The target, a UPF0033 domain-containing protein: MTHHLQVLGYVCPFPVVEAEKAMANLAPGDELVIDFDCTQATESLPRWAMQHGYRVTAFEQTGDAQWRIRIQKAS

The starting binder, an antibody Fv: VH: QVQLQQSGPRLVRPSQTLSLTCAISGDSDDSDVYLYSWIRQSPSRGLEWLGRTLDSSPGSNYYAVSVKSRITVNPDTSRNQFTLQLNSVTPEDTALYYCARQSFNFLEDEDGLYWGQGTLVTVSS VL: QSALTQPASVSGSPGQSITISCTGTSSDVGLYDYISWYQQHPDKAPKVLLYDVSKRASGVSSRFSGSKSGNTASLTISGLQAEDQADYHCSSNPLLSRVVFGGGTKLTVL

Here is the predicted structure of the unmutated complex.
């Protein structure tokens, strides 16, 4: 299952806070897709995923200062 | 196995732009995201990481503070390569330049950091 | 000035064990486990030995081991062999925008 999280307009660290909440409700193998525009989240979201053993499956810039990251809940 | 093959000029004049290309071949996992870095080595500064890019286009770029105002790293996923451009070079940019690849998923051991062969670039008039 | 401090040189005899230290700040070393070690023979590119403090890269002998205590990471080479004579570099990647290296350690096998 693919779940979408829109955090455009959120200041850091709140994109990670919302990602943690969303991921807690996902089953192993589910994917979380996050749209964000806080530049510091280009560091904090990948770090958060790696620290939890989640797998980053895509990471792209979608506009001026806008990004999308795809993270799979492993195991 | 992955192989990284570097190309580019070995002599660059001061104030010009240094441009290097790294071509990637070998095994890749389509479900992975890879990071491609440029690293240089000189006797005075040792190993120095310059910046990195994702293998997505367009991807997110990350640059060392020391060169952030002068550096561009560009992916070219259609040609399975990535480039370094370093503007306004001085003789202090003379170094052995390496490209390198690693998995974005830091905890995966099979895709550790792999280095190209190195290109000695001299900045001189 | 390197962000990570390594001894400039160490030496050992064949069969001995040696340890190379790598010290930095809490943000570069202590808080995160993104520490790698590289071996570099003359005129060769660096080759990864260890990553994530203690995990061996594919094909690396179990004679190479790593650990971390506080703000100091350590590479230990047991059963020292002549081909271990090389430069050894530690690195830390605490941020995607920050990768730092030690100054390197020259290992001499006597």
């Amino acid at each position: 299952m693919t779940h979408h999280l829109q955090v455009l307009g959120y200041v850091c660290p709140f994109p990670v806070v919302e990602a943690e909440k969303a991921m807690a409700n996902l089953a192993p193998g589910d994917e979380l897709v996050i749209d964000f525009d806080c530049t510091q989240a280009t560091e904090s979201l990948p770090r958060w995923a790696m620290q939890h053993g989640y797998r980053v499956t895509a990471f792209e810039q979608t506009g001026d200062a806008q990004w999308r990251i795809r993270i799979q809940k492993a195991s | 196995q992955v192989q990284l093959q570097q190309s580019g000029p070995r002599l660059v004049r001061p104030s010009q732009t240094l441009s290097l290309t790294c071509a990637i071949s070998g095994d890749s996992d389509d479900s992975d995201v890879y990071l491609y870095s440029w690293i240089r080595q000189s006797p005075s500064r040792g190993l120095e990481w310059l910046g990195r890019t994702l293998d997505s286009s367009p991807g997110s770029n990350y640059y060392a503070v020391s060169v952030k105002s002068r550096i561009t790293v560009n992916p070219d996923t259609s040609r399975n390569q990535f480039t370094l451009q370093l503007n306004s070079v001085t003789p202090e940019d003379t170094a052995l330049y390496y490209c390198a690849r690693q998995s974005f998923n830091f905890l995966e051991d099979e895709d550790g950091l792999y280095w190209g062969q190195g290109t000695l670039v001299t900045v001189s008039s | 000035q390197s962000a990570l401090t390594q001894p400039a040189s160490v030496s050992g005899s064949p069969g001995q064990s040696i340890t190379i230290s790598c010290t930095g700040t809490s943000s570069d070393v202590g808080l995160y486990d993104y520490i790698s070690w590289y071996q570099q023979h003359p005129d060769k590119a660096p080759k990864v030995l260890l990553y994530d403090v203690s995990k061996r890269a594919s094909g690396v002998s179990s004679r190479f081991s790593g650990s971390k205590s506080g703000n100091t990471a350590s590479l230990t080479i047991s059963g020292l062999q002549a081909e271990d004579q090389a430069d050894y570099h530690c690195s830390s990647n605490p941020l995607l925008s920050r990768v730092v290296f030690g100054g390197g350690t020259k290992l001499t096998v006597l």

Binder residues are marked HC (heavy chain) or LC (light chain) and numbered sequentially along each chain. Unmarked residues belong to the target.

The site spans a helical face, including T42, E43, P46, R47 and M50, and a strand region from R55 to Q61. At the start, LC L95, LC L96 and LC S97 gather around E43, while the heavy chain covers the strand and forms salt bridges to R55. All structures and binding outcomes here are computational estimates, and none has been measured. Each design is built on the best one so far, called the template, and compared with it.

## Design 1

Q: Tighter or looser binding after LC Y34R?

A: Much looser, by prediction. LC Y34, in CDR-L1, only brushes R47 and Q51, yet the variant cannot be placed reliably on the target. Arginine may bring unwelcome positive charge near R47, or the aromatic ring may help support the loop.

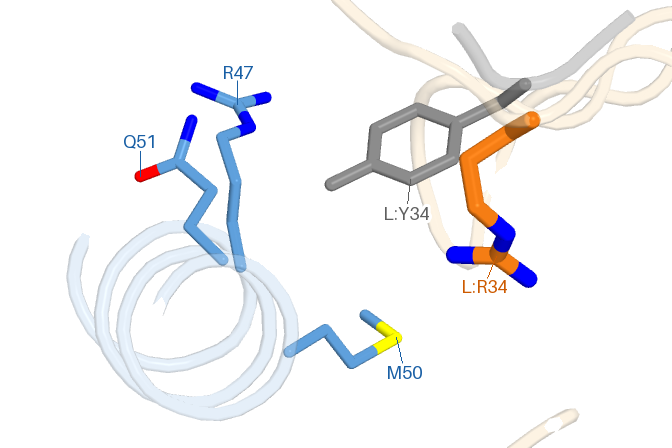
LC Y34R near R47, M50 and Q51, with the old side chain gray, the new one orange and target residues blue. Each close-up shows one of several predicted models, with close polar atoms joined by dashes; the text goes by what most predictions agree on, which may be fewer bonds.

## Design 2

Q: Can I order HC P58S without worrying about losing binding?

A: Yes, binding is predicted to improve. This CDR-H2 position loses its backbone hydrogen bond with Q61, and the binder shifts. LC D52 gains a salt bridge with R47, while LC L95 gains a backbone hydrogen bond to E43 and replaces LC L96 against P46. Hydrogen bonds from HC Y62 to T42 and from the LC S97 backbone to E43 disappear. Serine makes no lasting contact itself, so its benefit probably comes through loop shape. This design becomes the template.

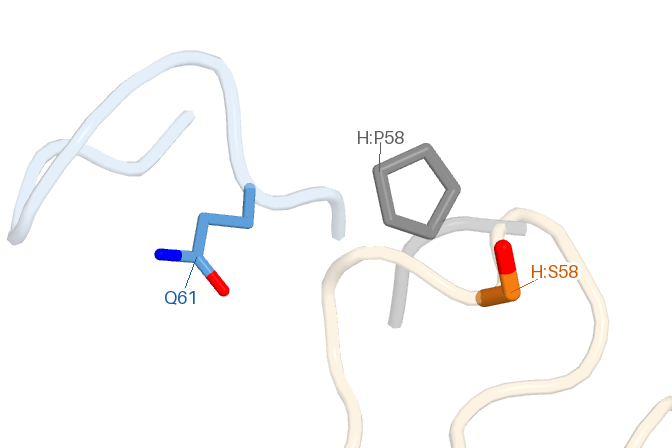
HC P58S beside Q61.

## Design 3

Q: Is HC S31L + HC N105H + LC L95E likely to be harmful to binding?

A: Yes, the predicted harm is large. In the template, HC S31 hydrogen-bonds to R55, HC N105 bonds to the V56 backbone, and LC L95 lies against E43 and P46. The variant has no dependable pose. Leucine lacks serine's hydroxyl and glutamate may repel E43, but the effects cannot be separated.

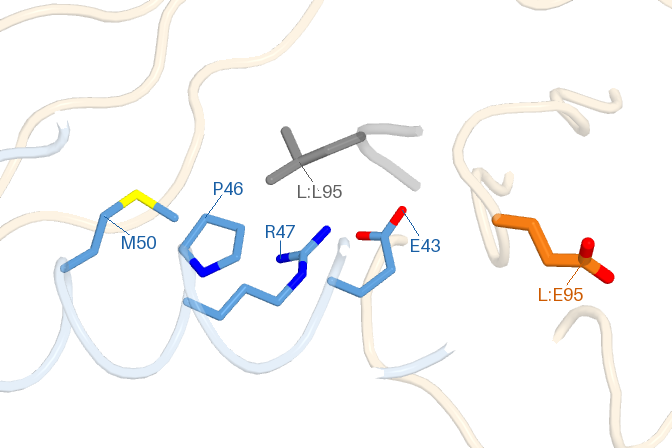
LC L95E laid onto the template's pose, with E43, P46, R47 and M50.

## Design 4

Q: Would HC G59F + HC N105M + LC L96Q be preferred over the template for engaging the target?

A: No, the template is predicted to bind far better. No convincing complex emerges. Methionine cannot reproduce the HC N105 side chain's hydrogen bond to V56, and glutamine makes the LC L96 contact with T42 and F59 more polar. Replacing HC G59 also adds bulk near Q61. Any of these could contribute.

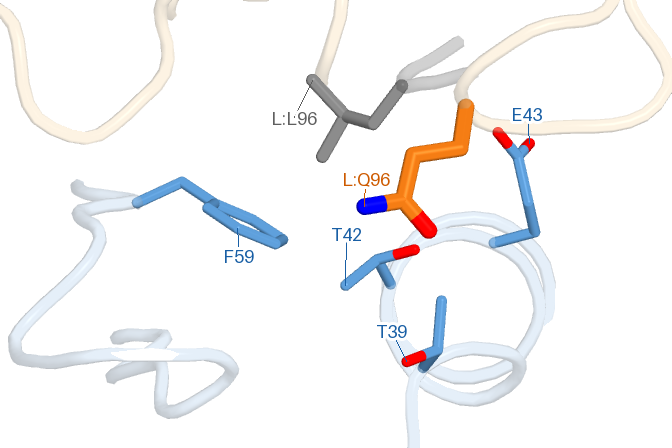
LC L96Q laid onto the template's pose, with T39, T42, E43 and F59.

## Design 5

Q: Tighter or looser binding after HC V33H + LC Y34Q + LC L96H?

A: Far looser, as modelled. In the template, HC V33 rests on V56, T57 and A58, LC Y34 on E43 and R47, and LC L96 on T42 and F59. More polar replacements may spoil this packing, though the variant's placement is too uncertain to show how.

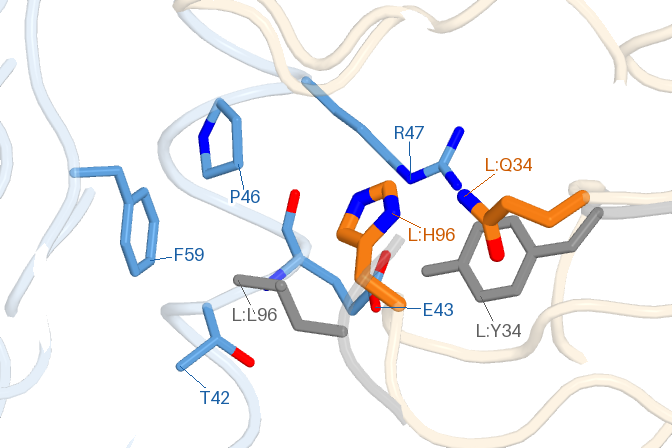
LC L96H + LC Y34Q laid onto the template's pose, with T42, E43, P46, R47 and F59.

## Design 6

Q: Can I order HC D32N + LC L95E without risking binding?

A: No, predicted binding drops sharply. No reliable pose remains. HC D32N removes a negative charge at the edge of R55, while LC L95E adds one beside E43. Design 3 shares LC L95E, which casts suspicion on it, although neither design tests it alone.

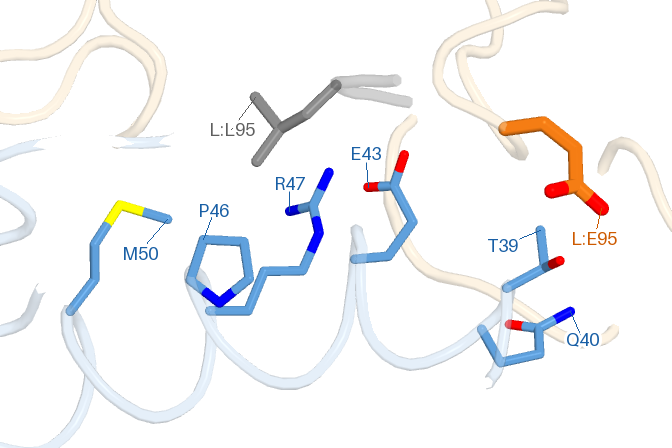
LC L95E laid onto the template's pose, with T39, Q40, E43, P46, R47 and M50.

## Design 7

Q: Is HC S57R + HC S60V + HC E108D likely to harm binding?

A: No, it is predicted to help. HC S60 only grazes Q61, whereas valine nestles against T42, F59 and W67, a plausible match for their nonpolar surfaces. HC R57, unlike the serine it replaces, lies against E60 and bonds backbone to backbone with Q61. HC position 108 has no stable contact either way.

The binder shifts, bringing HC S58 onto F59 and W67 and restoring the HC Y62 bond to T42. HC D29 and HC S31 lose their bonds to R55, and HC F104 leaves F59. The richer CDR-H2 contact probably explains the gain, though no substitution is isolated. All three enter the template.

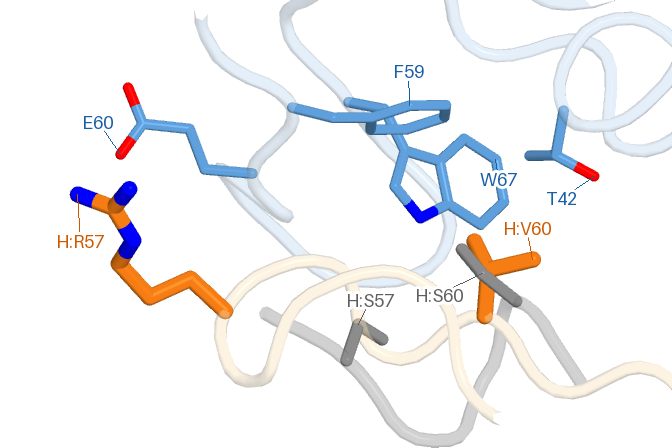
HC S60V + HC S57R with T42, F59, E60 and W67, the old binder laid onto the new pose.

## Design 8

Q: Would HC D55G + HC V60I + LC L95H be preferred over the template?

A: No, the template is expected to bind better. HC I60 still meets T42, F59 and W67, and LC H95 keeps leucine's contact with R47. Only the faint touch of HC D55 on F59 goes, so the contacts do not explain the decline.

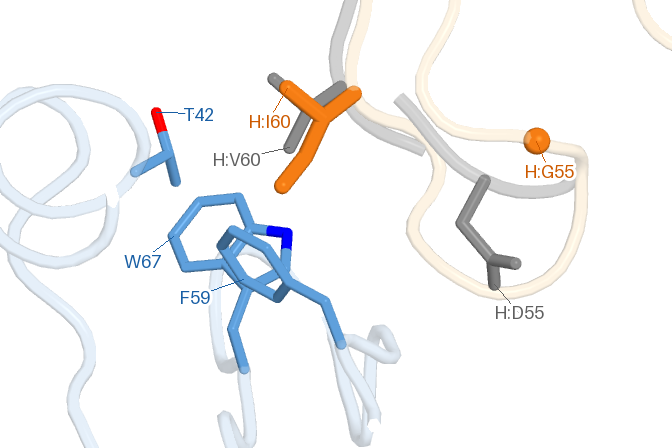
HC V60I + HC D55G with T42, F59 and W67.

## Design 9

Q: Tighter or looser binding after HC N105D + LC S97G?

A: Much looser is the prediction. The variant has no trustworthy placement. HC N105, in CDR-H3, hydrogen-bonds to the V56 backbone, and aspartate lacks the amide donor that this bond may need. LC S97 bonds to E43 through its backbone, which glycine retains but may make too mobile.

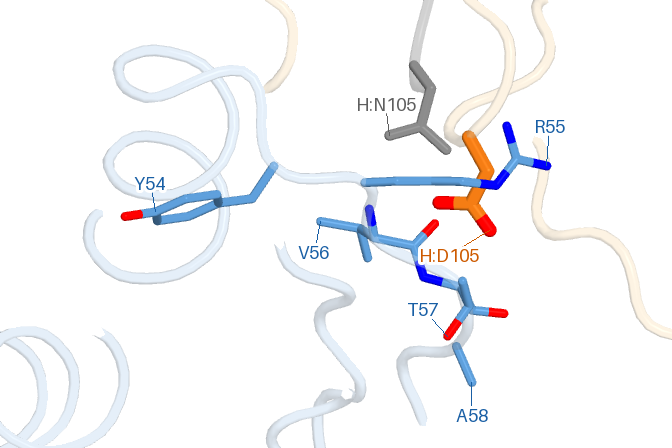
HC N105D laid onto the template's pose, with Y54, R55, V56, T57 and A58.

## Design 10

Q: Can I order HC D30S without worrying about losing binding?

A: Yes, binding is expected to hold about steady. Neither aspartate nor serine at this CDR-H1 position engages the target consistently, which probably explains why the charge matters little. The template keeps HC D30.

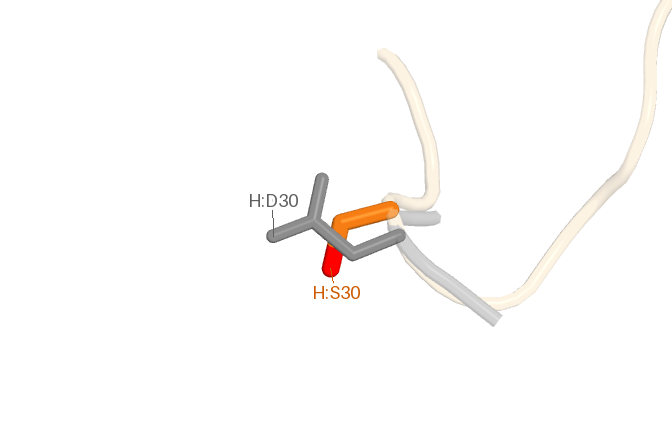
HC D30S, with no target residue close enough to draw.

## Design 11

Q: Is HC F104H + LC Y32I likely to be harmful to binding?

A: Yes, it is predicted to be very harmful. HC F104, in CDR-H3, covers a hydrophobic patch formed by P46, M50 and V56, while LC Y32 just reaches Q51. Polar histidine may suit that patch poorly, but with paired substitutions and no credible pose, the cause stays open.

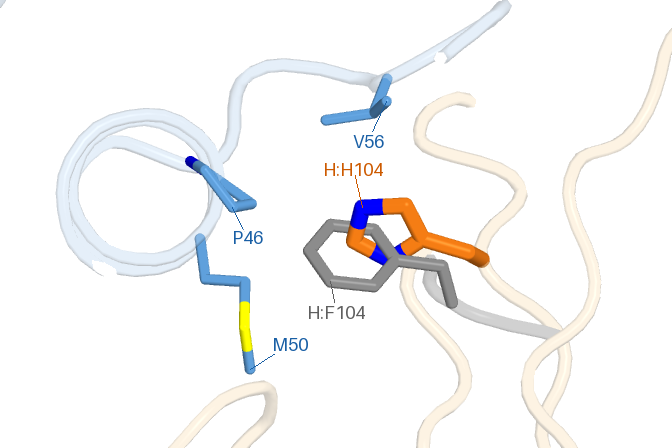
HC F104H laid onto the template's pose, with P46, M50 and V56.

## Design 12

Q: Would HC S56F + HC F104L be preferred over the template for engaging the target?

A: Yes, it is predicted to bind better. HC L104 keeps the hydrophobic contact with V56 but gives up P46 and M50. HC position 56 makes no lasting contact before or after. Elsewhere, HC D29 regains its salt bridge with R55, and HC V60 leaves F59. The salt bridge may help, but neither substitution can take sole credit. Both pass into the template.

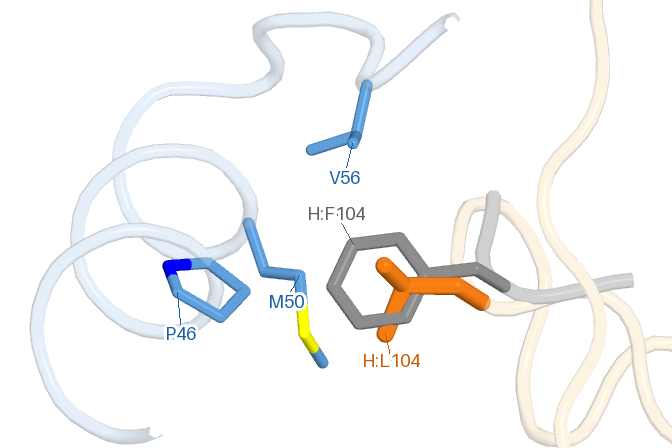
HC F104L with P46, M50 and V56.

## Design 13

Q: Tighter or looser binding after HC L104K?

A: Far looser, as computed. The binder adopts a different pose, with lysine against M50 in place of leucine against V56. This lone substitution suggests that the hydrophobic patch accommodates a positive charge poorly.

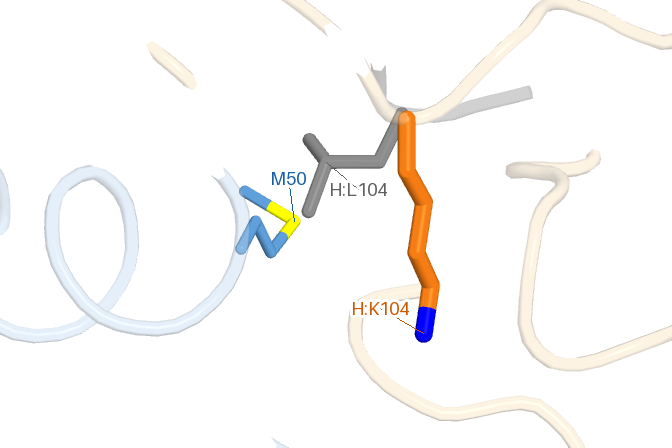
HC L104K with M50, the old binder laid onto the new pose.

## Design 14

Q: Can I order HC V33L + HC D55F + LC L95W without risking binding?

A: No, a large drop is predicted. HC L33 keeps valine's contacts with V56, T57 and A58 but loses F59, which HC F55 now leans on. LC W95 stays against E43 and R47. The HC D29 salt bridge to R55 and the packing of HC N105 against V56 both vanish, so the added bulk may disturb the fit along the strand.

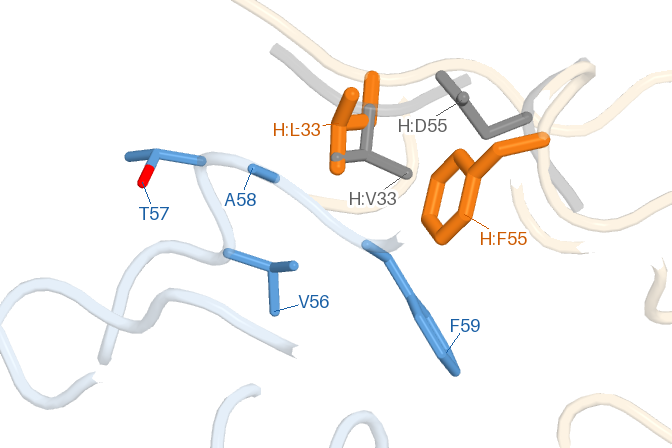
HC V33L + HC D55F with V56, T57, A58 and F59.

## Design 15

Q: Is HC S31Y + LC Y34M + LC L96R likely to harm binding?

A: Yes, severely, according to the prediction. The variant finds no well-defined pose. In the template, HC S31 skims R55, V56 and T57, LC Y34 rests on M50, and LC L96 fits against E43 and P46. Arginine might pair with E43, but any such benefit appears outweighed, perhaps by lost packing or crowding at the strand.

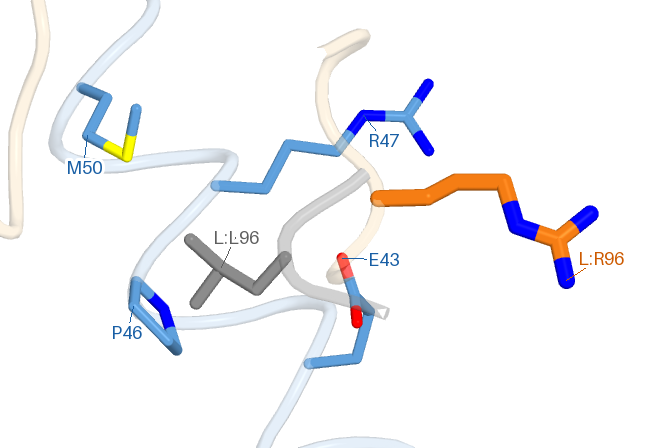
LC L96R laid onto the template's pose, with E43, P46, R47 and M50.

## Design 16

Q: Would HC R57G + HC L104F + LC Y32L be preferred over the template?

A: No, the template has better predicted binding. HC G57 keeps the backbone bond with Q61 but loses E60, and LC L32 loses tyrosine's hydrogen bond to R47. HC N105 also stops packing against V56. These losses may outweigh the gains, as HC F104 recovers P46 and M50, HC V60 regains F59, and HC F106 reaches R55.

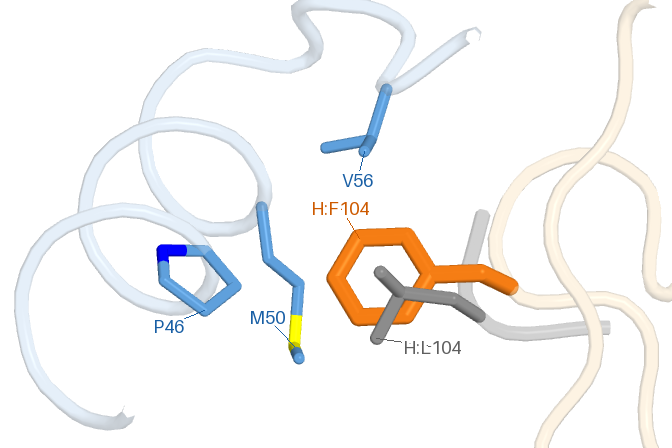
HC L104F with P46, M50 and V56.

## Design 17

Q: Tighter or looser binding after HC S58G?

A: Looser, by prediction. Serine lies against F59 and bonds through its backbone to W67, and glycine does neither. HC R57 loses its bond with Q61, HC V33 leaves A58, and HC V60 trades T42 for F59 and E60. A new backbone bond from LC N93 to R47 apparently does not compensate. Proline also fares worse than serine here, suggesting that the loop needs some freedom, but less than glycine allows.

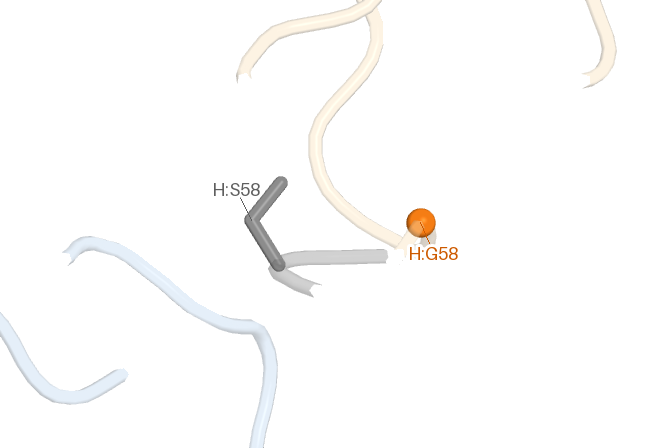
HC S58G, the old binder laid onto the new pose, with no target residue close enough to draw.

## The final design

Design 12 is the best overall, carrying HC S56F + HC S57R + HC P58S + HC S60V + HC F104L + HC E108D. Its predicted binding is far better than the starting binder's, and confidence in its modelled interface is moderate.

Its sequence: VH: QVQLQQSGPRLVRPSQTLSLTCAISGDSDDSDVYLYSWIRQSPSRGLEWLGRTLDFRSGVNYYAVSVKSRITVNPDTSRNQFTLQLNSVTPEDTALYYCARQSLNFLDDEDGLYWGQGTLVTVSS VL: QSALTQPASVSGSPGQSITISCTGTSSDVGLYDYISWYQQHPDKAPKVLLYDVSKRASGVSSRFSGSKSGNTASLTISGLQAEDQADYHCSSNPLLSRVVFGGGTKLTVL

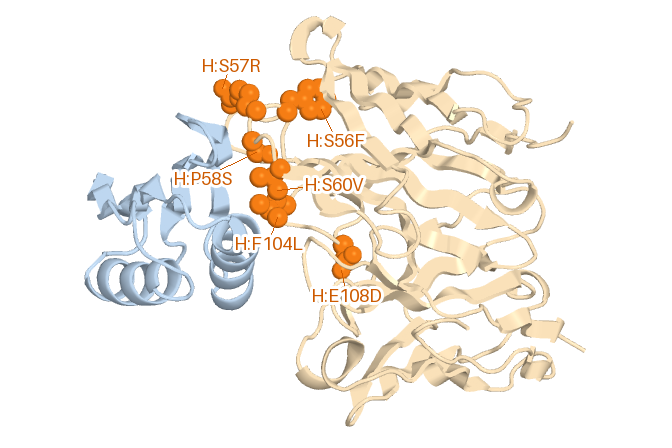
The final complex, with the target pale blue, the binder pale orange and side chains that differ from the start as orange spheres.

## What this target wants

Along the strand, the predictions favor modestly sized hydrophobic side chains: HC V33 across V56 to F59, HC L54 on F59 and HC L104 on V56, with HC V60 bridging to T42 and W67. Polar partners surround them, with acidic HC D29 at R55, the HC N105 amide at the V56 backbone, and the backbones of HC R57 and HC S58 at Q61 and W67. Serine is the best residue tried at HC position 58.

On the helix, they favor keeping the starting light chain. LC L95 and LC L96 supply nonpolar packing, LC S97 hydrogen-bonds to E43, and the tyrosines LC Y32 and LC Y34 meet R47 and M50. From the framework, HC Y62 adds a hydrogen bond to the T42 backbone.

The clearest things to avoid, each tested alone, are lysine at HC position 104, arginine at LC position 34, and glycine or proline at HC position 58. Combined substitutions argue less directly against replacing HC N105, enlarging HC V33, or putting polar or charged side chains in place of LC L95 and LC L96.